Designing an antibody against the C-terminal domain of RuvA

The surface this antibody covers is a largely helical patch on the C-terminal domain of the DNA helicase subunit RuvA. Glutamate and aspartate side chains are scattered across it, with alanines, leucines and a tyrosine between them. Every structure and binding effect described here comes from computation, and none has been measured.

Target sequence: MGRCNGCGLHSHLVIPQDDNKRYLCPVCYENEIEYNETLEAFQEALALGYSPKEALRDLEDCVESSPKALSEIRSVVKYGV

Starting antibody Fv: VH: DVQLQESGPSLVKPSQTLSLTCSVTGDSVTDGDWSWIRKFPGNRLEYMGYVDDDGDTYYNPSLKSRISITRDTSKNQYYLDLNSVTTEDTATYYCANRRRHYWGQGTLVTVSA VL: DIVLTQSPATLSVTPGNSVSLSCRASQSIGPSAHWYQQKSHESPRLLIKYARLLKSGIPSRFRGRGRGTRFRLSINSVETEDFGMYFCQQEGRTTSTFGGGTKLEIK

The predicted pose of the binder on its target:
């Protein structure tokens, strides 16, 4: 039993992260994996010659893309940051 | 609604040039990367190359001396020319958009004397 | 030149059982492995992009995983419409390669 650093709720299982500096419940753990994988796919699409707008479209056409990562990528595509 | 349609001869003699056309509707050949891919008897796929939105071409090294991919933006078409064909070039040929993942229906080309 | 080796070449399965298809790259390709399905007399259909991202409209029984040199496509509870050829593809900026394919057939 522990507090999840992702959602702030108590969970029967928490998974240690960053050399035990924080803990995630299974849901937040999977969300973080999906987040990092979505960002990596975006970076890879750019390296393959996709424009930022095309790379975003490619990820939005996939069901396992992280909603959080997509939201941040949309901001980058819109504002160029 | 994007459609890709291959057209050209179904039979080509050895040593001739295989020439195919891909007609594109619902998208512009000036946008994106436009590929040719072929499937041999026995179900092996080979990526042949593409032309990008700047008109630059990228070819499979195994075909580099024989292949040419070109486009005609006024007709919204792009083309495959494969020189000096042999019976080993018998395959189903597909046009495809590399970045948007659309494929044509494919056209079988047989190379036979 | 990057070589993709798919195994097995043929996989026989009874509908309802689960299977896993392998694709091995001759050098690291990061997440740039894609999976296609091709049924008889059809064009290839994209299932998975970037090793793990399931394309919209593809049934959730398909799952892709892997990174670097080893990639797998899993099909949970195979259905009769799943039989056909499966190809992994390495996408590069200038070149692209396909694996030799795995034929999924009814046992």
């Amino acid at each position: 039993m522990g507090r999840c650093n992702g959602c702030g709720l108590h969970s029967h299982l928490v998974i240690p992260q960053d050399d035990n500096k924080r803990y995630l419940c299974p849901v937040c753990y999977e969300n973080e994996i999906e987040y990092n994988e979505t960002l990596e796919a975006f970076q890879e699409a750019l390296a393959l010659g996709y424009s930022p707008k095309e790379a975003l479209r490619d990820l939005e056409d996939c069901v396992e893309s992280s909603p959080k990562a997509l939201s941040e990528i949309r901001s980058v595509v819109k504002y160029g940051v | 609604d994007v459609q890709l349609q291959e057209s050209g001869p179904s039979l080509v003699k050895p040593s001739q040039t295989l020439s195919l056309t891909c007609s594109v509707t619902g998208d512009s050949v000036t946008d994106g990367d436009w590929s040719w891919i072929r499937k041999f008897p026995g179900n092996r796929l080979e990526y042949m190359g593409y032309v990008d939105d700047d008109g630059d071409t990228y070819y499979n090294p195994s075909l580099k001396s024989r292949i040419s991919i070109t486009r005609d933006t006024s007709k919204n078409q792009y083309y495959l020319d494969l020189n000096s064909v042999t019976t080993e070039d018998t395959a189903t040929y597909y046009c495809a958009n590399r970045r948007r993942h659309y494929w044509g229906q494919g056209t079988l080309v047989t190379v036979s004397a | 030149d990057i070589v993709l080796t798919q195994s097995p070449a043929t996989l026989s399965v009874t509908p309802g059982n689960s299977v896993s298809l392998s694709c091995r790259a001759s050098q690291s390709i990061g997440p740039s492995a894609h999976w296609y399905q091709q049924k008889s007399h059809e064009s290839p259909r994209l299932l998975i992009k970037y090793a793990r991202l399931l394309k919209s409209g593809i049934p959730s029984r398909f799952r892709g995983r892997g990174r670097g040199t080893r990639f797998r496509l899993s099909i949970n509870s195979v259905e009769t419409e799943d039989f056909g050829m499966y190809f992994c593809q390495q996408e590069g900026r200038t070149t692209s390669t396909f694996g030799g394919g795995t034929k999924l057939e009814i046992k």

Binder residues are labelled heavy or light and numbered sequentially along each chain, without a standard antibody numbering scheme. Each round alters the current lead, initially the starting antibody, and is judged against it.

Round 1. Light Arg93, in CDR-L3, rests against target Leu48. Is light Arg93→Ile favourable or unfavourable for binding?

Prediction: Unfavourable, so the lead stays. Isoleucine still meets Leu48 and also reaches target Ala47. The contacts do not explain the decline, but they show that added hydrophobic contact need not help.

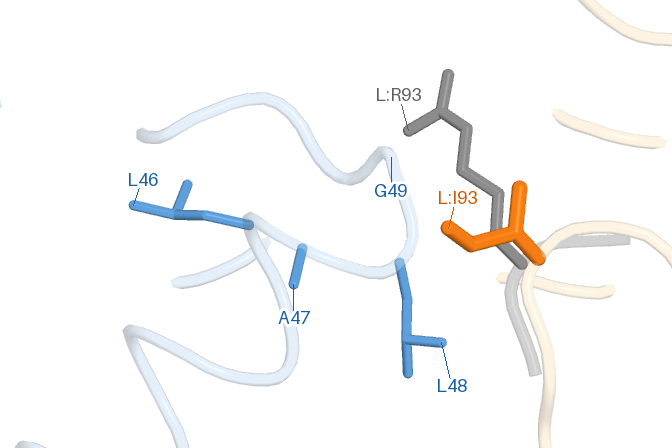
Light Arg93→Ile beside target Ala47 and Leu48, with the old side chain gray, the new one orange and target residues blue. The close-ups each come from a single predicted structure, whose polar contacts are dashed; the discussion ignores those that don't recur across predictions.

Round 2. Light Tyr50, in CDR-L2, touches target Ala41 and Leu59 and hydrogen-bonds to Asp58. Is light Tyr50→Phe expected to be affinity-enhancing or affinity-reducing?

Prediction: Expected to be neither, and tyrosine stays. Without the hydroxyl, the hydrogen bond disappears, and the ring lies against target Ala41, Glu44, Ala45, Leu48 and Tyr50. Heavy His101 also loses its bond to Asp58. Broader ring packing may offset these polar losses.

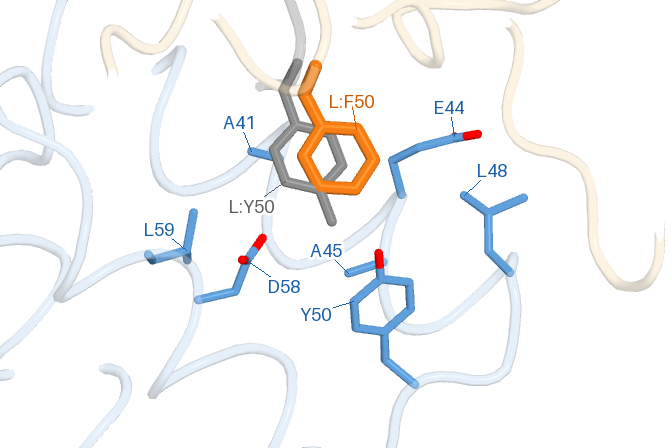
Light Tyr50→Phe among target Ala41, Glu44, Ala45, Leu48, Tyr50, Asp58 and Leu59.

Round 3. Light Tyr50 contacts target Ala41, Asp58 and Leu59, while light Lys55, in the same loop, forms a salt bridge with target Asp61. Does light Tyr50→Asn/Lys55→His undermine what the current lead does well?

Prediction: Yes, severely, and the pair is dropped. No reliable model of the complex emerges. Losing an aromatic ring and a full positive charge could both matter, but their effects cannot be separated.

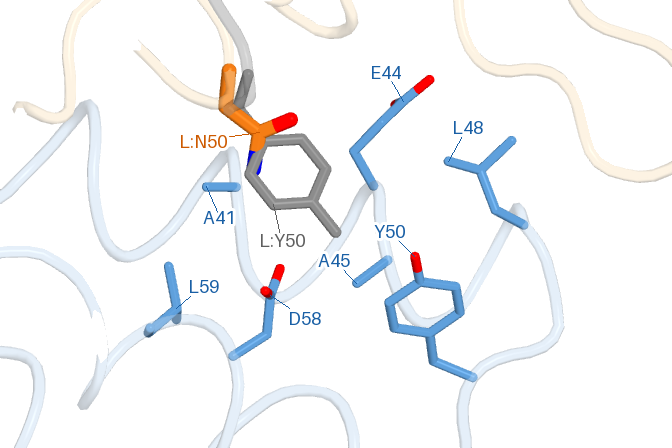
Light Tyr50→Asn, with target Ala41, Asp58 and Leu59 among the residues drawn.

Round 4. Light Arg93 still leans on target Leu48. Would light Arg93→Trp be favourable or unfavourable for binding?

Prediction: Unfavourable, and arginine remains. The binding arrangement is too uncertain to read contacts from. A broad, rigid indole may fit poorly where a flexible chain lay, though that is only a guess.

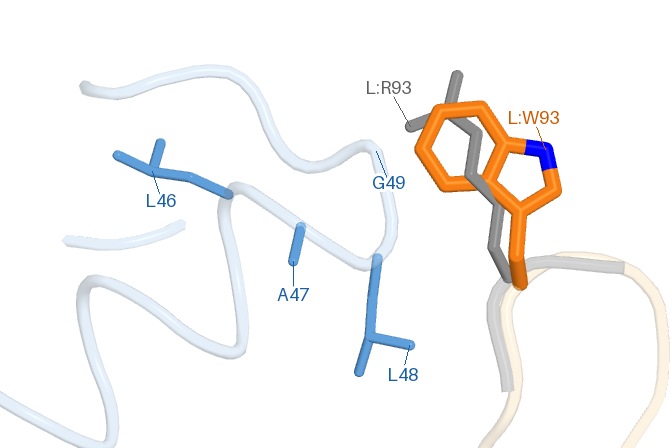
Light Arg93→Trp near target Leu46, Ala47, Leu48 and Gly49.

Round 5. Heavy Arg99, in CDR-H3, hydrogen-bonds to the backbone of target Gly49, lies against target Tyr50 and Glu54, and forms a salt bridge with Glu54. Should heavy Arg99→Pro enhance or reduce affinity?

Prediction: Expected to reduce it, so the lead is unchanged. The complex cannot be modelled with confidence. Proline has no charge or hydrogen-bond donor and constrains the backbone, any of which might disturb this loop's fit.

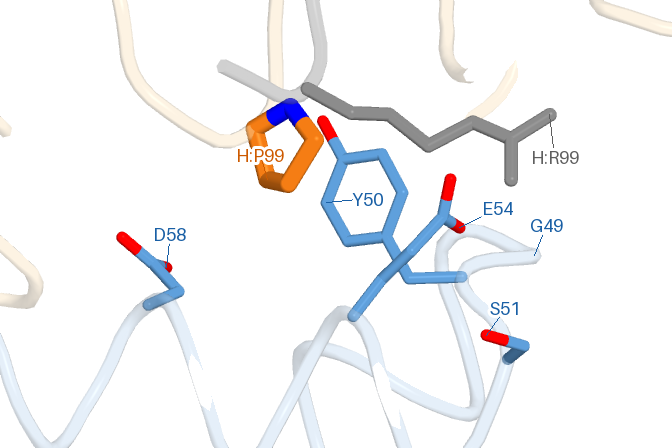
Heavy Arg99→Pro near target Gly49, Tyr50 and Glu54.

Round 6. Light Arg52, in CDR-L2, lies against target Glu37 and makes a salt bridge with it. Does light Arg52→His undermine the current lead's hold on the target?

Prediction: No, it builds on it, and this design becomes the lead. Histidine stays against Glu37, with a hydrogen bond replacing the salt bridge. A shorter, less flexible side chain may be cheaper to hold in place. An acidic partner apparently does not always call for a full positive charge.

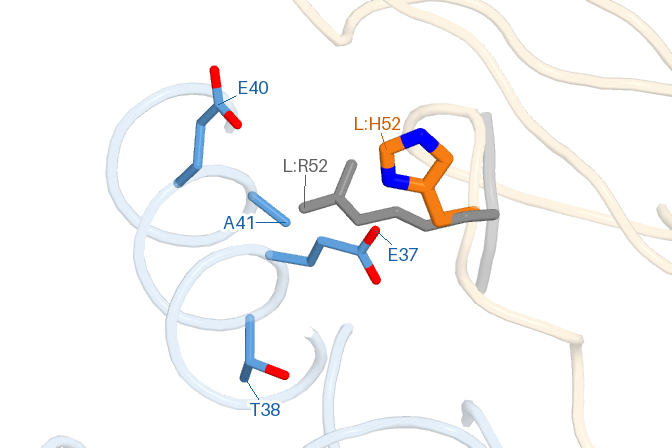
Light Arg52→His beside target Glu37, Thr38, Glu40 and Ala41.

Round 7. Light Ser32, in CDR-L1, touches target Glu44 and hydrogen-bonds to it. Is light Ser32→Arg favourable or unfavourable for binding?

Prediction: Unfavourable, and serine stays. Arginine makes a salt bridge with Glu44 and reaches target Leu48, but light Tyr50 loses contact with target Leu59. The larger residue may crowd its neighbours enough to outweigh the new charge pair.

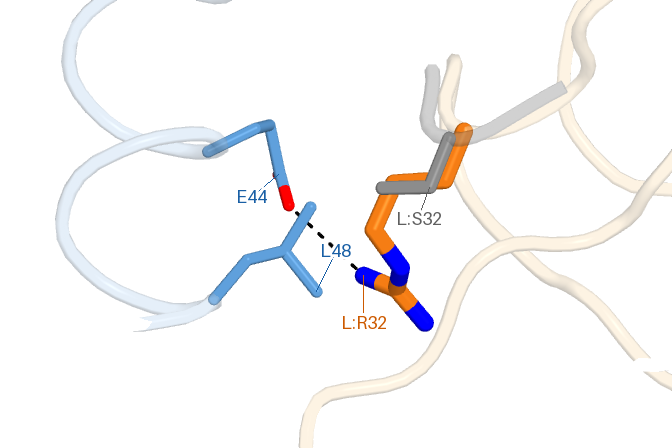
Light Ser32→Arg with target Glu44 and Leu48.

Round 8. Next door, light Pro31 sits against target Glu40 and Glu44. Is light Pro31→Leu expected to enhance or reduce affinity?

Prediction: Expected to do neither, so proline is kept. Leucine touches Glu40 but no longer Glu44. This suggests that neither the proline ring nor its contact with Glu44 is essential.

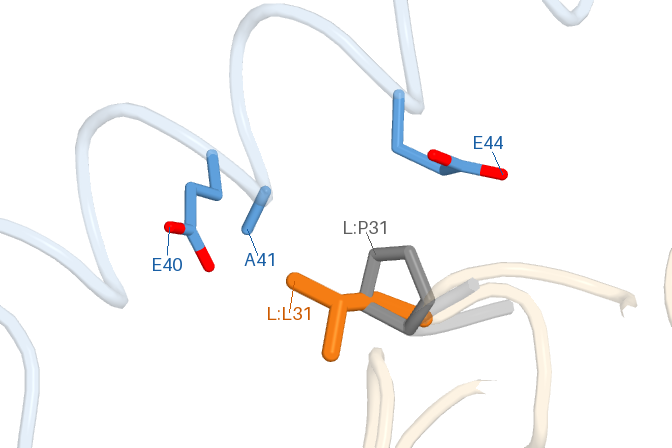
Light Pro31→Leu facing target Glu40, Ala41 and Glu44.

Round 9. Light Glu91, in CDR-L3, contacts target Leu48 and Tyr50 and hydrogen-bonds to that tyrosine. Does light Glu91→Met undermine what the current lead does well?

Prediction: No, it improves on it and is carried forward. Methionine keeps only the Leu48 contact. Elsewhere, light Lys49 gains a salt bridge with target Asp61 and a hydrogen bond to the Asp58 backbone, and heavy Arg99 gains a backbone hydrogen bond with target Tyr50. Heavy His101 lets go of Asp58, and light Tyr50 of Leu59. The likely benefit is removing a negative charge that sat beside a leucine on an already acidic surface.

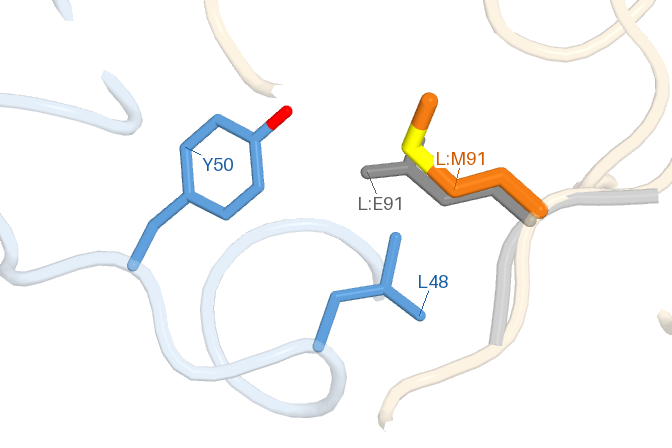
Light Glu91→Met next to target Leu48 and Tyr50.

Round 10. Light Lys49, a framework residue, forms salt bridges with target Asp58 and Asp61, bonds to the Asp58 backbone and touches Cys62. Light Tyr50 now covers target Ala41, Glu44 and Ala45 and hydrogen-bonds to Asp58. Is light Lys49→Asn/Tyr50→Gly favourable or unfavourable for binding?

Prediction: Strongly unfavourable, and both are discarded. No dependable bound arrangement is found. Removing the charge and the ring together probably strips the centre of the interface, although the share due to each is unknown.

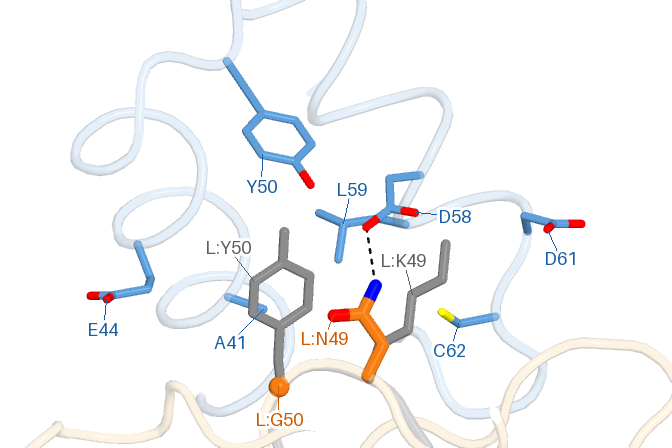
Light Lys49→Asn/Tyr50→Gly, with target Ala41, Glu44, Asp58, Asp61 and Cys62.

Round 11. Light His52 hydrogen-bonds to target Glu37, and light Lys55 pairs with target Asp61, each also resting on its partner. Would you expect light His52→Ser/Lys55→Gln to enhance or reduce affinity?

Prediction: Expected to reduce it sharply, so the lead stands. Serine keeps a hydrogen bond to Glu37 without the packing, and glutamine only grazes target Asp61, Cys62 and Val63. Light Lys49 also loses its bridge to Asp61. Leaving that aspartate without either positive partner is a plausible cause, but the serine may contribute.

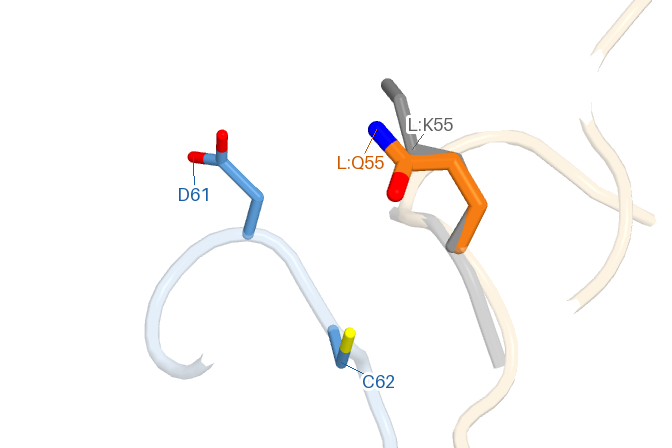
Light Lys55→Gln beside target Asp61 and Cys62.

Round 12. Heavy Arg99 lies on target Tyr50, shares a backbone hydrogen bond with it and forms a salt bridge with Glu54. Light Ser32 hydrogen-bonds to target Glu44. Does heavy Arg99→Leu with light Ser32→Leu undermine the current lead?

Prediction: Yes, by a wide margin, and neither is adopted. The heavy leucine touches target Gly49 and Tyr50 and keeps the backbone bond, while the light leucine rests on Glu44. Both glutamates lose these polar partners, and light Lys49 loses its bonds to Asp61 and the Asp58 backbone. Covering carboxylates with nonpolar groups is probably costly, though neither substitution can be blamed alone.

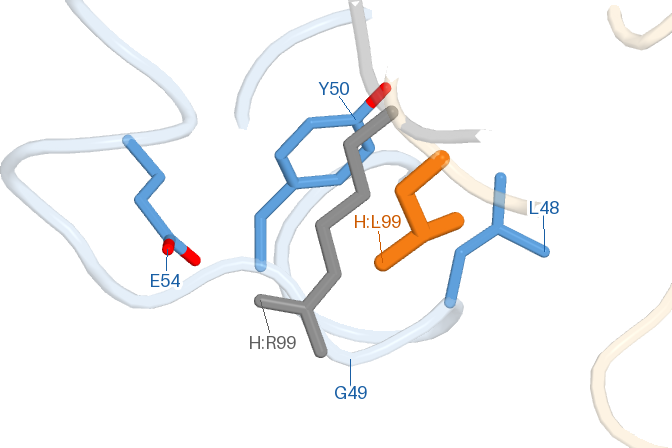
Heavy Arg99→Leu near target Leu48, Gly49, Tyr50 and Glu54.

Round 13. Heavy Arg99 contacts target Tyr50 and bridges to Glu54, while light Lys55 bridges to target Asp61. Is heavy Arg99→Lys with light Lys55→Arg favourable or unfavourable for binding?

Prediction: Favourable, and both enter the lead. The two salt bridges survive. Heavy Lys99 lies against target Tyr50 and Glu54 and hydrogen-bonds to the Gly49 backbone, and heavy His101 regains its bond to Asp58. With charge conserved, better geometry seems the likely explanation, but credit belongs to the pair.

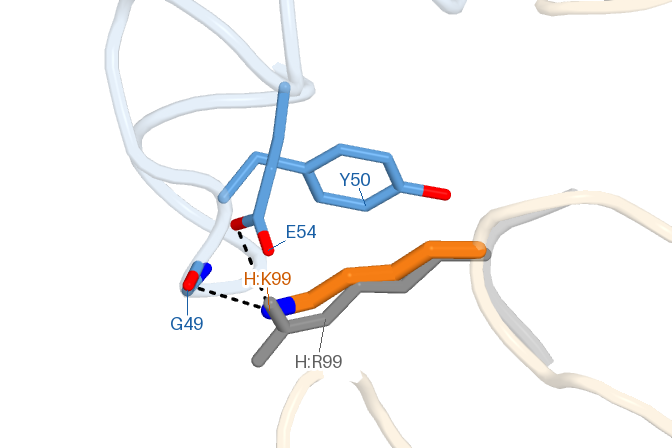
Heavy Arg99→Lys with target Gly49, Tyr50 and Glu54.

Round 14. Heavy Lys99 engages target Gly49, Tyr50 and Glu54, and light His52 hydrogen-bonds to target Glu37. Is heavy Lys99→Arg with light His52→Arg expected to be affinity-enhancing or affinity-reducing?

Prediction: Expected to be reducing, so lysine and histidine remain. Heavy Arg99 keeps the Glu54 bridge but lacks the Gly49 bond. Light Arg52 touches Glu37 yet makes its salt bridge with target Glu40. The result agrees with round 6, but does not reveal whether lysine itself is preferable at heavy 99.

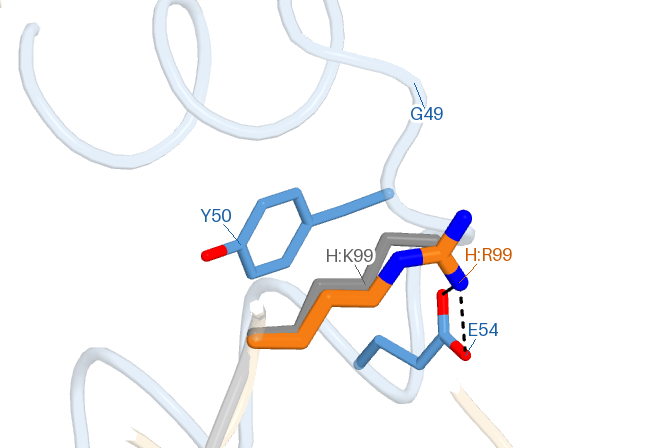
Heavy Lys99→Arg beside target Gly49, Tyr50 and Glu54.

Round 15. Light Leu54, in CDR-L2, rests on target Val63, and their backbones share a hydrogen bond. Does light Leu54→Val undermine the current lead?

Prediction: No, it keeps pace, and leucine is retained. Valine preserves both interactions, so a slightly smaller aliphatic side chain appears sufficient.

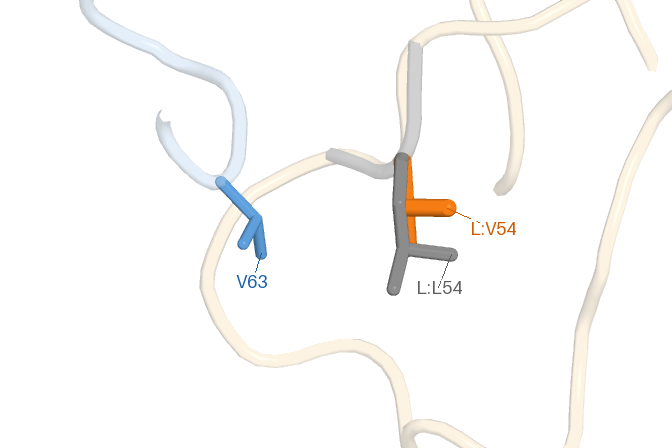
Light Leu54→Val against target Val63.

Round 16. The neighbouring light Leu53 nestles against target Leu59 and Cys62. Is light Leu53→Trp favourable or unfavourable for binding?

Prediction: Unfavourable, and the lead is unchanged. Tryptophan keeps both contacts and adds target Thr38 and Ala41, but light Tyr50 loses touch with target Ala45. The indole may gain its extra reach at the expense of the adjacent fit.

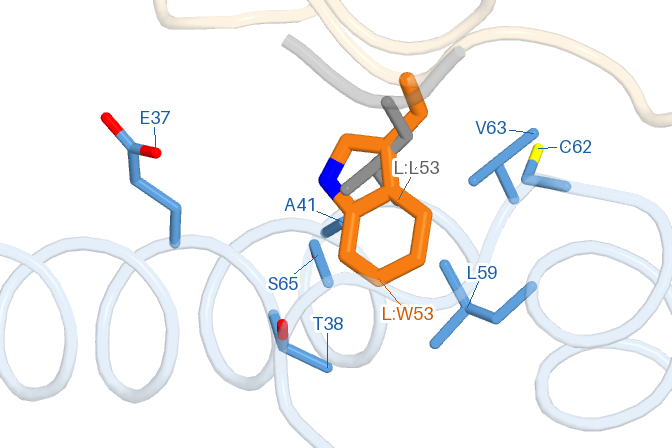
Light Leu53→Trp among target Thr38, Ala41, Leu59 and Cys62.

Round 17. In the current lead, light Arg93 touches target Leu48 and hydrogen-bonds to the Ala47 backbone. Should light Arg93→Val enhance or reduce affinity?

Prediction: Expected to do neither, and arginine stays. Valine keeps the Leu48 contact and gives up the hydrogen bond, while light Met91 gains contact with target Tyr50. A positive charge seems dispensable here. Valine may fit more easily than isoleucine or tryptophan, but those were tried in an earlier lead, so the comparison is loose.

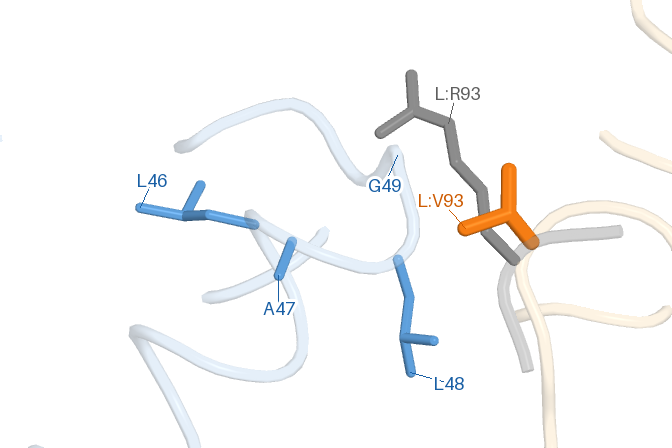
Light Arg93→Val near target Ala47, Leu48 and Gly49.

Round 18. Light Leu54 meets target Val63 through both packing and a backbone hydrogen bond. Does light Leu54→Phe undermine what the current lead does well?

Prediction: Yes, severely, and leucine remains. The backbone bond survives, but the ring lies on target Glu64 instead of Val63. Light His52 loses its hydrogen bond to target Glu37, and light Lys49 its packing on Asp61. Since valine is tolerated, the aromatic bulk probably shifts the loop.

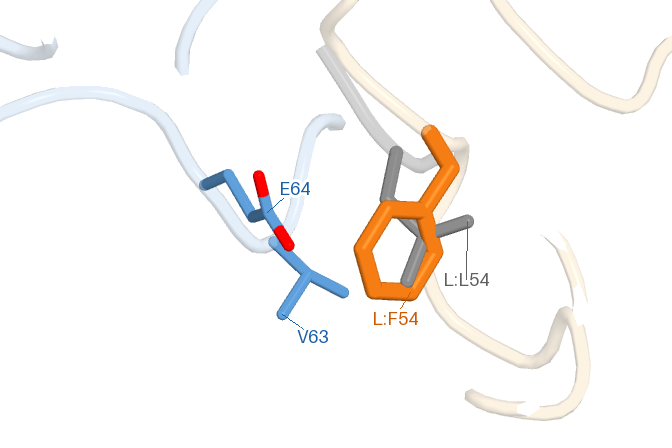
Light Leu54→Phe with target Val63 and Glu64.

The best design overall is the lead from round 13, carrying heavy Arg99→Lys and light Arg52→His/Lys55→Arg/Glu91→Met. It is predicted to bind far better than the starting antibody, and its interface is modelled with confidence.

Final antibody Fv: VH: DVQLQESGPSLVKPSQTLSLTCSVTGDSVTDGDWSWIRKFPGNRLEYMGYVDDDGDTYYNPSLKSRISITRDTSKNQYYLDLNSVTTEDTATYYCANRKRHYWGQGTLVTVSA VL: DIVLTQSPATLSVTPGNSVSLSCRASQSIGPSAHWYQQKSHESPRLLIKYAHLLRSGIPSRFRGRGRGTRFRLSINSVETEDFGMYFCQQMGRTTSTFGGGTKLEIK

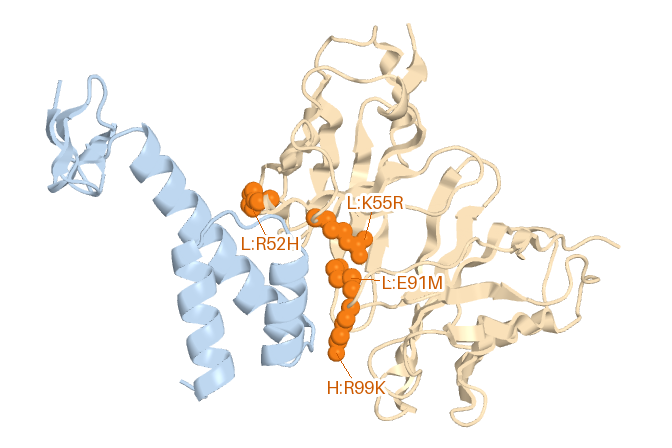
The whole final complex, with the target pale blue, the binder pale orange and side chains that differ from the start as orange spheres.

On this target, the predictions favour well-placed positive charges: light Lys49 at target Asp58 and Asp61, light Arg55 at Asp61, and heavy Lys99 at Glu54. Much of that evidence comes from paired substitutions, so individual contributions remain uncertain. At target Glu37 and Glu44, they favour compact hydrogen-bonding residues, light His52 and Ser32, over arginine.

Between the charges, they favour an aromatic ring at light 50 and uncharged methionine at light 91, against target Leu48. Leucine suits light 53, beside target Leu59 and Cys62, and leucine or valine suits light 54, where the loop pairs with the backbone of target Val63. Light 31 accepts proline or leucine, and light 93 arginine or valine.

The predictions argue against large aromatics at light 53, 54 and 93, isoleucine at light 93, glutamate at light 91, proline at heavy 99, and combinations that strip the target's acids of their partners. They favour side chains that suit their own site and leave neighbouring interactions intact over those that simply touch more of the target.